The target was the JAB domain-containing protein from the TACK group, possibly a single domain of it.

Target sequence: MKLMEIAFPRDLFEGLLQLAKDNHPHEIFLLLRGRMEKMTAYVEEFIFPIGTTFGLGFSGFSPYSLPLDPSIIGSVHSHPSGLPRPSIQDLHSFFGVIMVIVAYPYDLTSTAAYHKSGRMLKIRVI

Starting minibinder sequence: RLVKARIRFVLDGEEKERTPVEEFDSLSEVLQVVRRALRRRRAADATLRSDKDGIFELIIVLPDRR

Predicted starting complex, target first:
């Protein structure tokens, strides 16, 4: 089945946007734990990988240092520059199945989600 | 703006400590608990979830004490 969307609990999504705003212009980074059901990835938890400096930057994150955990479906990071598109470095550091980018000014319309194939995913807030 | 959260400290899957639900000025302030735990308790990981009532649960994983 082809993944078509990612669904966030409303409180977590609003919390994510506020976290990005509070840390602007510094990048935030976190991992997504969730489950896949049919064509939807359901986000359940945020993981803050403390070994990568409290999730405040993506540089230095190594996917090989994480335990194998199939419930970790992807990542989120912010773009203080305001473009919710992956940079070349983002693509080289793509972790999991889904990459979510929250871009300044940190609202839903400045947020994008990508499957590792390069296809955009619909974002649903539930 | 104000958020409600409970903090749980876990070692090897066992809860060692938890707070009552408290109010914080923001989610960023809840996550400051992670920074303090890193410094003072050498926390290994933190996860965040929310329940149906909008209360956040921050789970801080403590390191093995060997």
């Amino acid at each position: 089945m082809k993944l078509m969307e990612i669904a966030f609990p409303r409180d977590l999504f609003e919390g994510l946007l506020q976290l990005a705003k509070d840390n602007h212009p510094h990048e935030i980074f976190l991992l997504l734990r969730g489950r896949m059901e049919k064509m939807t990835a359901y986000v359940e938890e945020f993981i803050f990988p403390i070994g990568t400096t409290f999730g405040l930057g993506f540089s230095g994150f190594s996917p090989y240092s994480l335990p194998l955990d199939p419930s970790i479906i992807g990542s989120v990071h912010s773009h203080p520059s305001g473009l919710p598109r992956p940079s070349i470095q983002d693509l080289h550091s793509f972790f999991g199945v889904i990459m979510v980018i929250v871009a300044y000014p940190y609202d839903l319309t400045s947020t994008a989600a990508y499957h590792k194939s390069g296809r955009m995913l619909k974002i649903r807030v539930i | 703006r104000l958020v409600k959260a409970r903090i749980r400290f876990v070692l090897d899957g066992e809860e060692k400590e938890r707070t009552p639900v408290e109010e914080f000025d923001s989610l960023s302030e809840v996550l400051q608990v992670v920074r303090r735990a890193l410094r003072r308790r050498r926390a290994a990981d933190a996860t965040l979830r929310s329940d149906k009532d909008g209360i956040f649960e921050l789970i801080i994983v403590l390191p093995d004490r060997r």

All structures and binding outcomes described here were computed, not measured.

## Variant 1: R35W

R35W replaced an arginine on the binder's first helix that rested against target F54. Predicted affinity worsened, so the starting design remained the parent sequence, the best design so far. W35 only grazed target T52, suggesting that the rigid ring could not lie against F54 as the flexible arginine had.

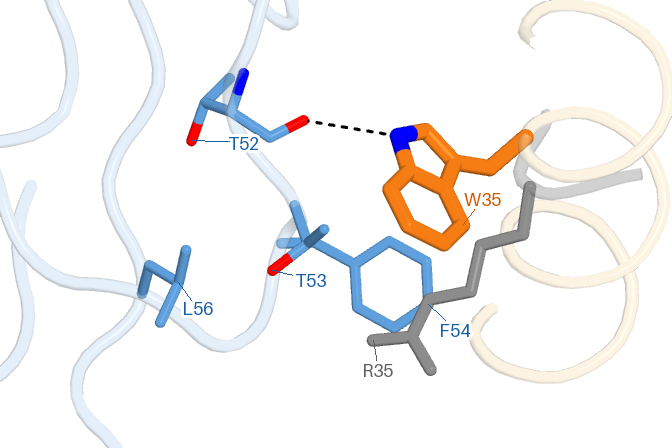
Binder change R35W, with the old side chain gray, the new one orange, and target T52, T53, F54 and L56 blue. Each close-up shows one of several predicted models, with close polar atoms joined by dashes; the text follows the consensus of the predictions, so the two can differ.

## Variant 2: D45Y

D45Y altered the binder's fourth strand, where the aspartate brushed target F48, P49 and I50. Introducing it raised predicted affinity, and Y45 entered the parent sequence. The tyrosine made only light contact with target I47, F48 and P49, while binder T47 lost its contact with I47. An aromatic ring may have suited this nonpolar stretch better than a charge, though the contacts did little to explain the gain.

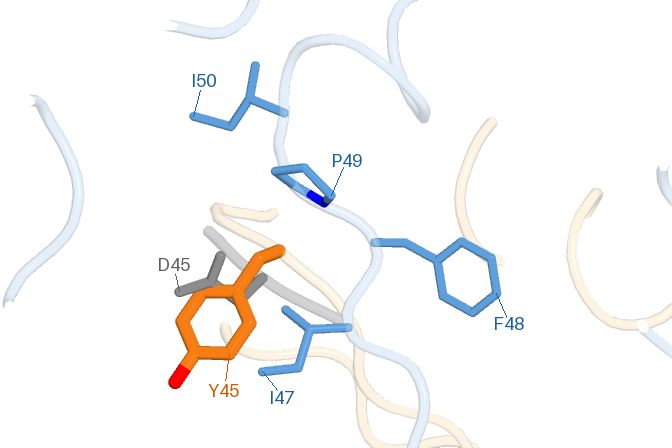
Binder change D45Y beside target I47, F48, P49 and I50.

## Variant 3: I7L, A46I and L58I

I7L and L58I changed binder strand residues with no lasting target contact, while A46I changed a fourth-strand residue whose backbone hydrogen-bonded to that of target F48. With all three applied, predicted binding stayed about flat, and none was kept. I46 retained the bond and packed against target F48 and F54. Binder L27 gained contact with target L19, and binder Y45 with target I47, but L7 and I58 stayed out of the interface.

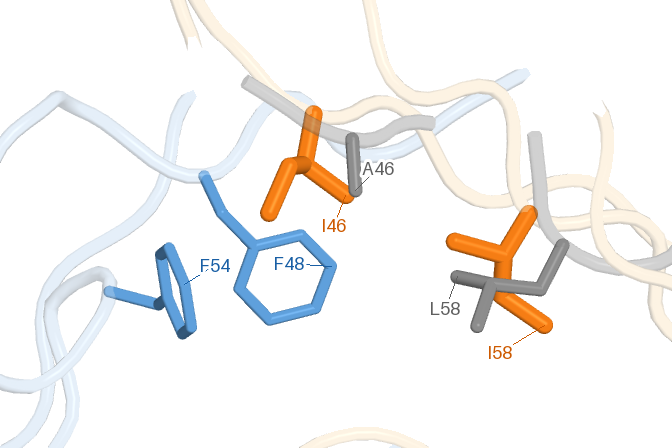
Binder changes A46I and L58I, with target F48 and F54.

## Variant 4: A46I

A46I alone enlarged the binder alanine paired with the backbone of target F48. It appeared inconsequential for predicted binding and was set aside. The new contacts matched those of variant 3, implying that I7L and L58I had contributed little. The extra packing brought no clear benefit, perhaps because fitting isoleucine carried an offsetting cost.

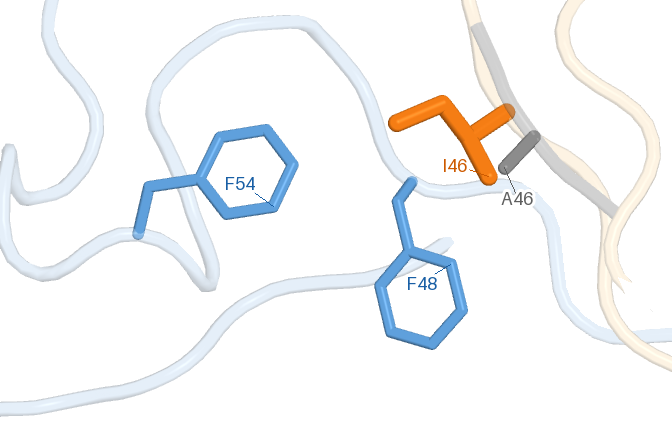
Binder change A46I near target F48 and F54.

## Variant 5: R49L

R49L removed an arginine on the binder's fourth strand that lay against target E45 and formed a salt bridge with it. Compared with the parent sequence, the variant was predicted to bind more weakly, so R49 stayed. Leucine still touched E45, and binder Y45 gained packing with target I47. The lost charge pairing was the likely cost.

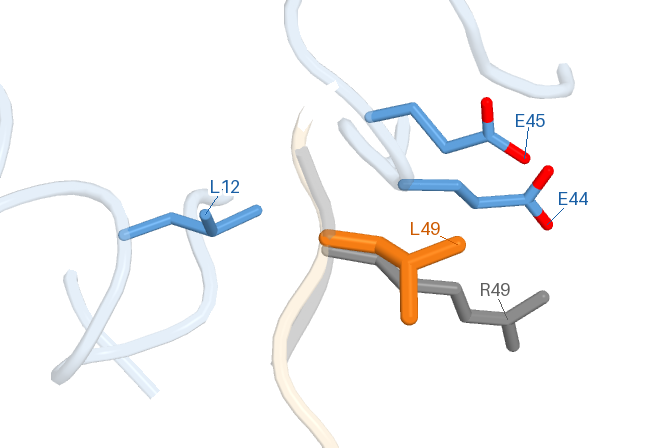
Binder change R49L with target L12, E44 and E45.

## Variant 6: L48R

L48R replaced a leucine on the binder's fourth strand that nestled among target L12, F46 and F48 and shared a backbone hydrogen bond with F46. It was a large loss for predicted binding and was discarded. No reliable bound arrangement emerged, plausibly because burying a charge in this hydrophobic patch was too costly.

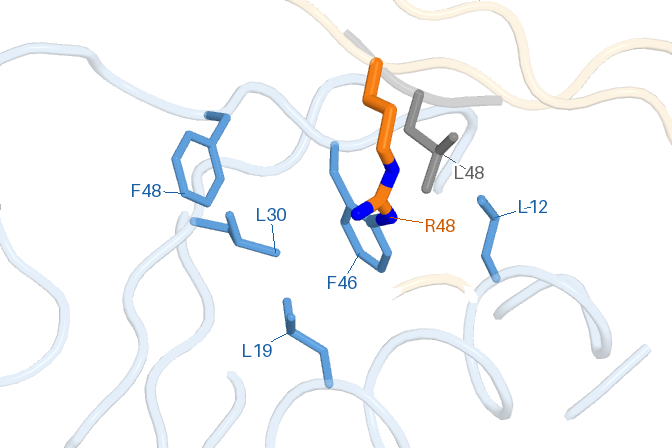
Binder change L48R with target L12, L19, L30, F46 and F48.

## Variant 7: Y45D, A46I and L48Q

Y45D, A46I and L48Q all fell on the binder's fourth strand. Y45 had skimmed target I47, F48 and P49, A46 had bonded to the backbone of target F48, and L48 had filled the patch of target L12, F46 and F48. Predicted affinity worsened sharply, and the parent sequence stood. The binder could not be placed with confidence. The polar Q48 was a likely cause, but Y45D also undid an earlier gain, and the effects were not separated.

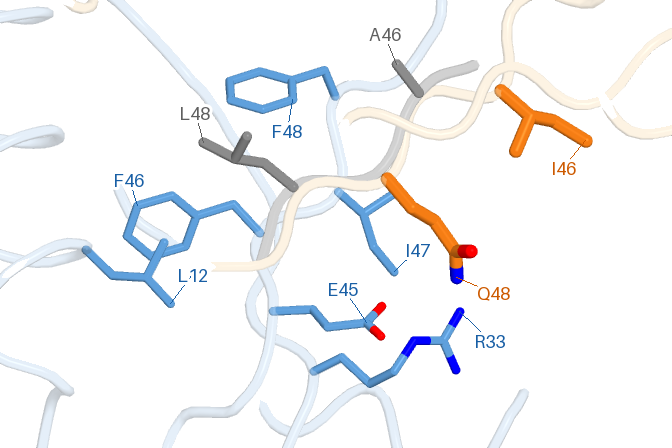
Binder changes L48Q and A46I, overlaid on the parent's pose near target L12, F46, I47 and F48.

## Variant 8: L31G

L31G removed a side chain on the binder's first helix that contacted target L19 and F48. Introducing it lowered predicted affinity, so L31 was retained. G31 made only glancing contact with target F54, although binder Y45 gained packing with target I47. The loss probably reflected missing hydrophobic bulk, and glycine may also have loosened the helix.

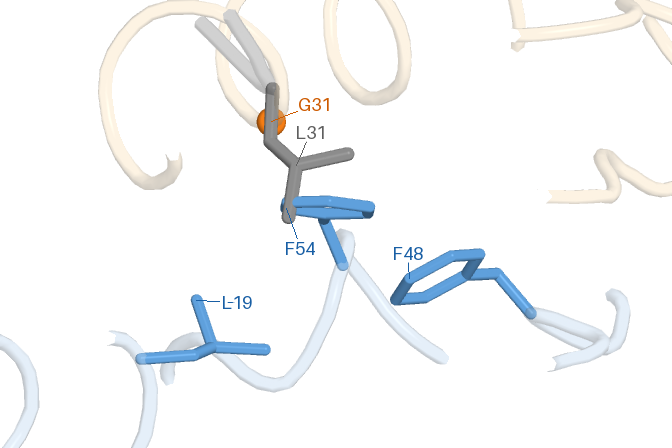
Binder change L31G facing target L19, F48 and F54.

## Variant 9: A46V

A46V put a small branched side chain on the binder residue bonded to the backbone of target F48. Once it was applied, predicted binding went up, and V46 joined Y45 in the parent sequence. Valine kept the bond and packed against target F48 and F54. Binder L27 and Y45 gained contact with target L19 and I47 respectively, and binder T47 hydrogen-bonded to target E45. Isoleucine had given the same contacts except that last bond. Both residues favor strands, so valine's smaller size may have allowed a better fit.

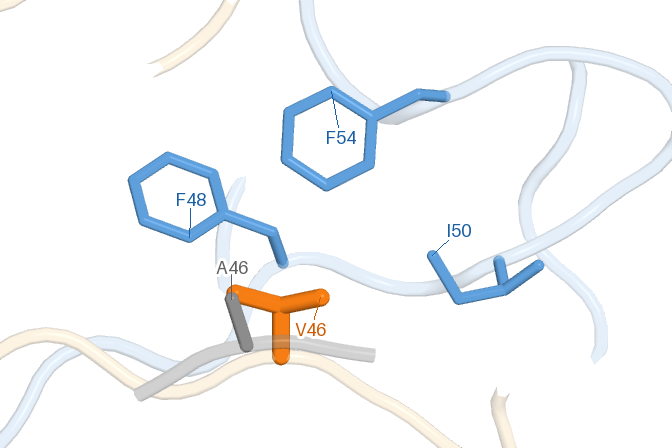
Binder change A46V with target F48, I50 and F54.

## Variant 10: S26H, A44Q and L48N

S26H changed a binder loop residue at the fringe of target D22, A44Q a strand residue grazing target I50, and L48N the leucine seated among target L12, F46 and F48. The combination appeared highly detrimental to predicted binding and was dropped. No dependable complex was obtained. Another polar residue at binder position 48 was a plausible cause, though the other changes could have contributed.

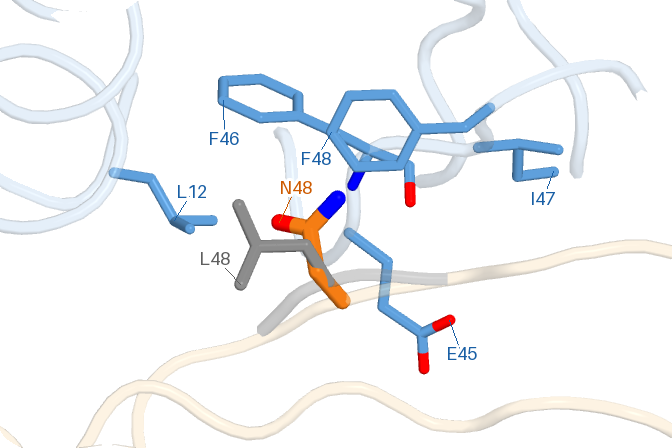
Binder change L48N, superimposed on the parent's pose near target L12, F46 and F48.

## Variant 11: L31A

L31A shortened the binder helix leucine that now touched target L19, F48 and F54. Against the parent sequence, this variant was expected to bind more weakly, and it was not kept. A31 reached only F54, which binder L58 now also contacted. Since alanine favors helices, lost hydrophobic packing was the simplest explanation for both this result and that of L31G.

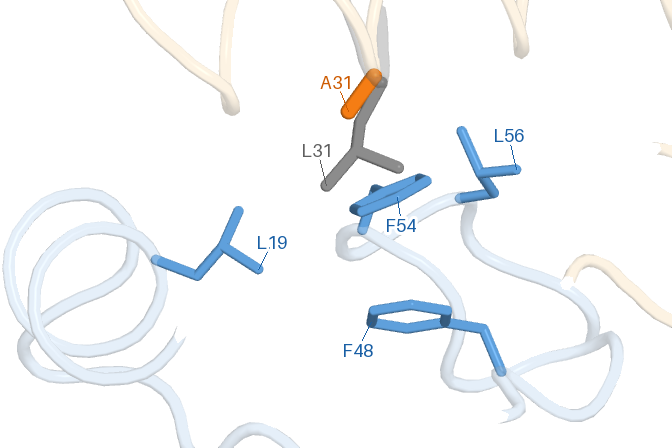
Binder change L31A facing target L19, F48, F54 and L56.

## Variant 12: D51R

D51R reversed the charge of a residue on the binder's fourth strand that scarcely reached target D11. It was roughly neutral for predicted binding, and D51 stayed. Arginine made similarly faint contact with D11 and formed no salt bridge, so the position was probably too peripheral for its charge to matter.

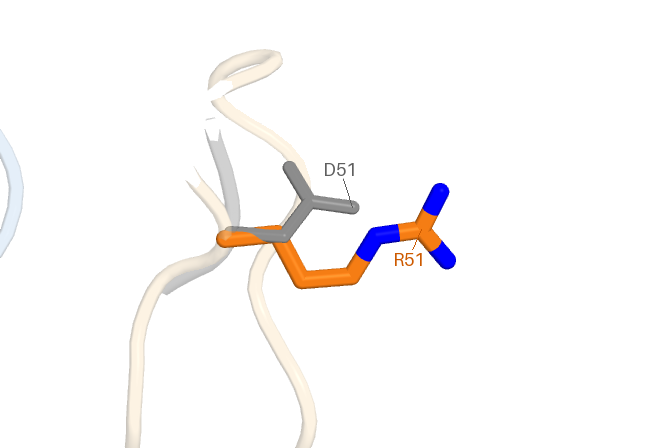
Binder change D51R, with no target residue near enough to be drawn.

## Variant 13: R35Y

R35Y replaced the binder helix arginine lying against target F54. Computed affinity worsened, and the change was rejected. Tyrosine still packed against F54, so the contacts did not explain the loss. With tryptophan also unfavorable, arginine's charge or flexibility may have mattered.

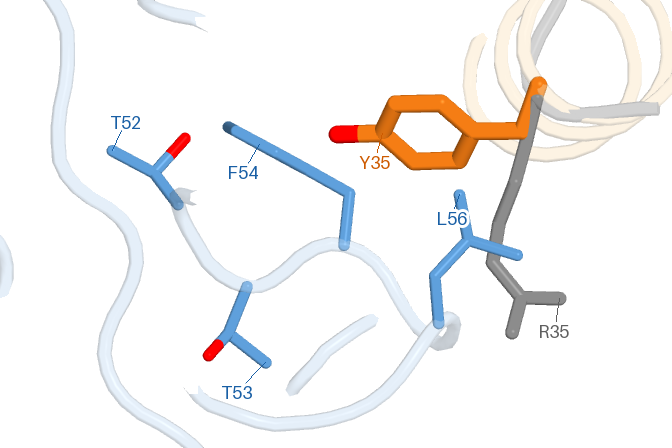
Binder change R35Y beside target T52, T53, F54 and L56.

## Variant 14: A43V, R49F and F56P

A43V altered a binder loop residue touching target I50, R49F the arginine against target E45, and F56P a fifth-strand residue covering target D11 and L12. Introducing them greatly lowered predicted affinity, and none was carried forward. The bound position became uncertain. Proline could have disrupted the strand while removing an aromatic contact, but no single change could be blamed.

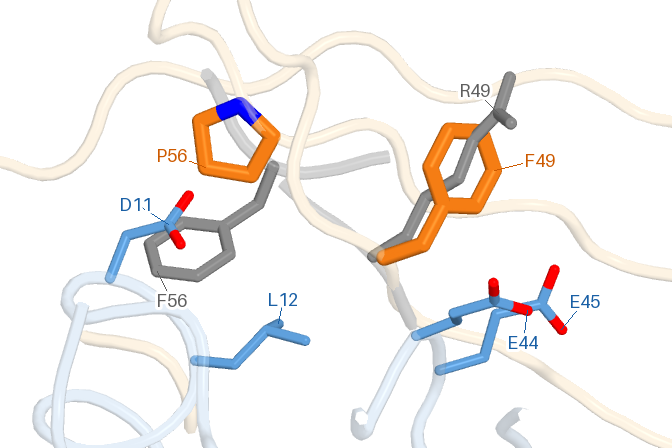
Binder changes R49F and F56P with target D11, L12, E44 and E45.

## Variant 15: A43W

A43W enlarged the binder loop alanine that sat against target I50. When it was applied, modelled binding went down, so A43 remained. Tryptophan only brushed I50, and the hydrogen bond from binder T47 to target E45 disappeared. The ring was probably too large to settle where the methyl group had fitted.

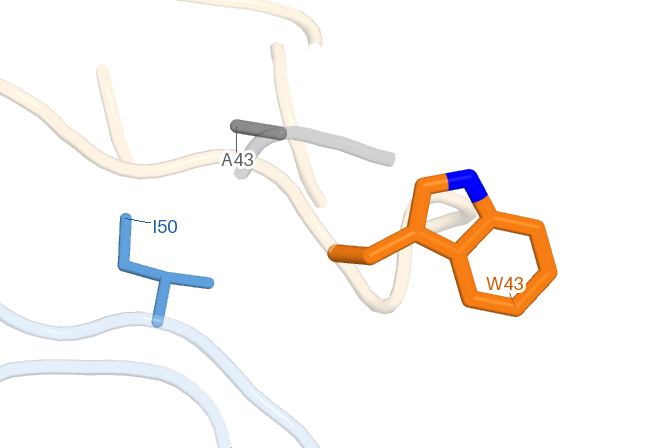
Binder change A43W near target I50, with the old binder overlaid on the new pose.

## Variant 16: S26K

S26K replaced the binder loop serine that lightly touched target D22. It appeared to make little difference to predicted binding and was not adopted. Lysine lay against D22 without forming a salt bridge, while binder F56 lost contact with target L12. The two effects may have cancelled.

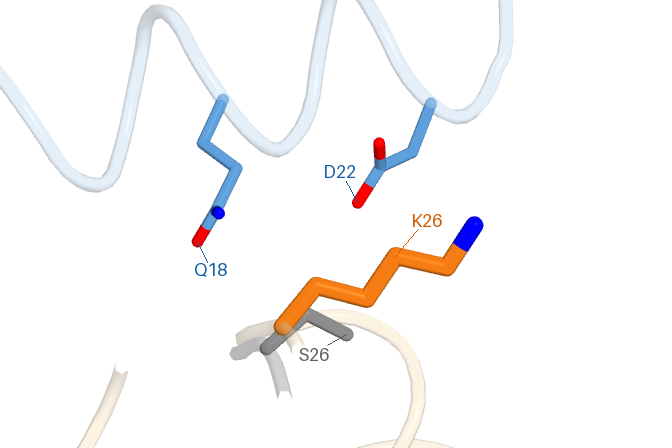
Binder change S26K beside target Q18 and D22.

## Variant 17: S28K

S28K replaced a serine on the binder's first helix that touched and hydrogen-bonded to target D22. Variant and parent sequence were predicted to bind about equally, so S28 stayed. K28 bonded to the backbone of D22, binder Y45 hydrogen-bonded to target R33, and binder T47 packed against target E45. Binder L31 lost contact with target L19, perhaps offsetting those additions.

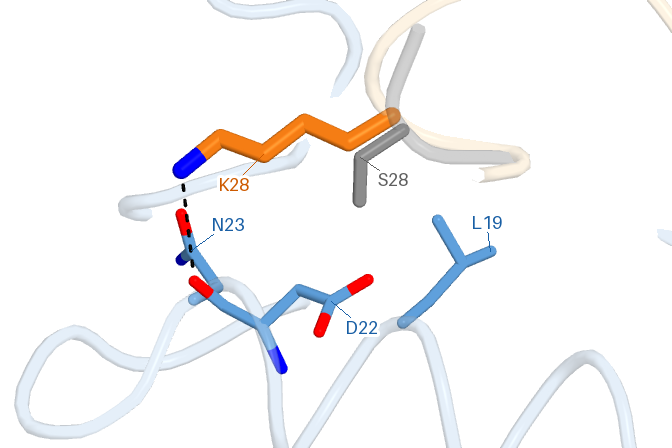
Binder change S28K with target L19, D22 and N23.

## Variant 18: L48F

L48F substituted an aromatic ring for the binder leucine among target L12, F46 and F48. It was a large loss for predicted binding, and leucine was retained. The phenylalanine kept those contacts and the backbone bond, and also reached target G15. Binder T47 gained packing with target E45, while binder F56 lost target L12. These shifts hardly explained so large a drop, but the site seemed to require leucine's size and shape as well as its hydrophobicity.

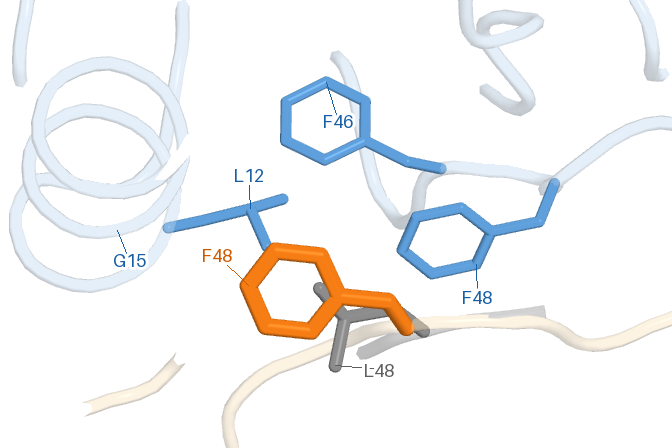
Binder change L48F among target L12, G15, F46 and F48.

## Variant 19: K4R, L31F and P63L

K4R in the binder's first strand and P63L in a loop changed residues without persistent target contact, while L31F changed the helix leucine against target L19, F48 and F54. Predicted affinity improved, and all three entered the parent sequence. F31 kept the same partners, R4 and L63 made no stable contact, and binder V46 lost its packing against target F48. A larger ring beside the target's phenylalanines was a plausible benefit, but L31F was never tested alone.

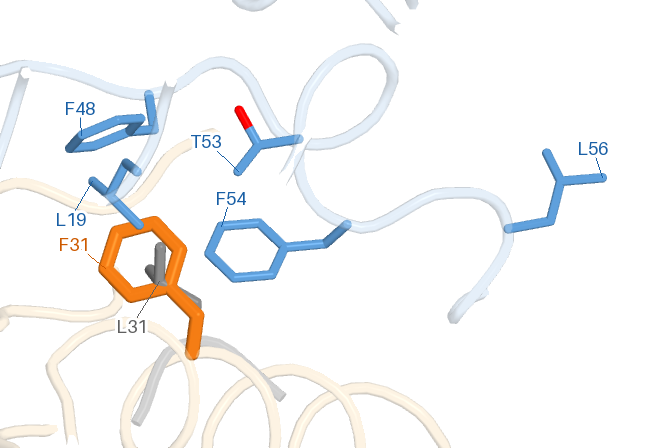
Binder change L31F with target L19, F48, T53, F54 and L56.

## What the predictions favored

The best design carried K4R, L31F, D45Y, A46V and P63L. It was predicted to bind far better than the starting design, with a confidently modelled interface.

Final sequence: RLVRARIRFVLDGEEKERTPVEEFDSLSEVFQVVRRALRRRRAAYVTLRSDKDGIFELIIVLLDRR

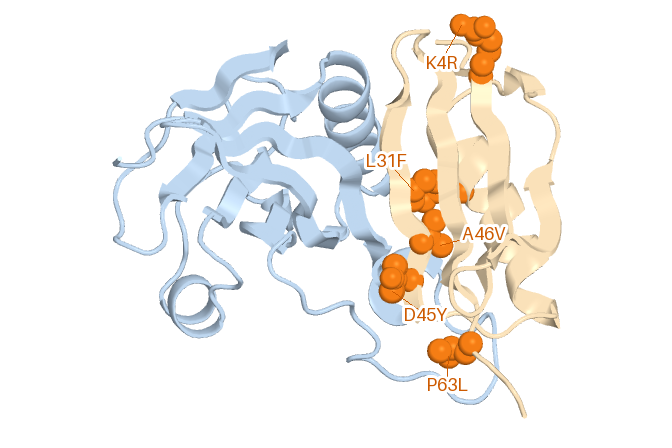
The final complex, with the target pale blue, the binder pale orange and side chains that differ from the start as orange spheres.

The predictions favored a binder strand paired with the target's, with backbone hydrogen bonds from binder V46 to target F48 and from binder L48 to target F46. Leucine at binder position 48 appeared central, since every variant that replaced it fared far worse. Along the same strand, position 46 did best with valine, position 49 preferred arginine to leucine beside target E45, and position 45 preferred tyrosine to aspartate. In the final design, that tyrosine lay against target I47, L66 and P67.

On the binder's helix, the predictions favored a large hydrophobic residue at position 31, facing target L19, F48 and F54, and arginine over the aromatics tried at position 35. In the binder loop, the small A43 suited target I50. Binder L27 against target G15 and L19, binder S28 bonded to target D22, and binder F56 over target D11 and L12 completed the interface.

The predictions argued against charge or aromatic bulk at binder position 48, and probably polar residues there too, as well as tiny residues at 31 and tryptophan at 43. Adding positive charge at binder positions 26, 28 or 51 brought no predicted gain, despite the acidic target residues nearby.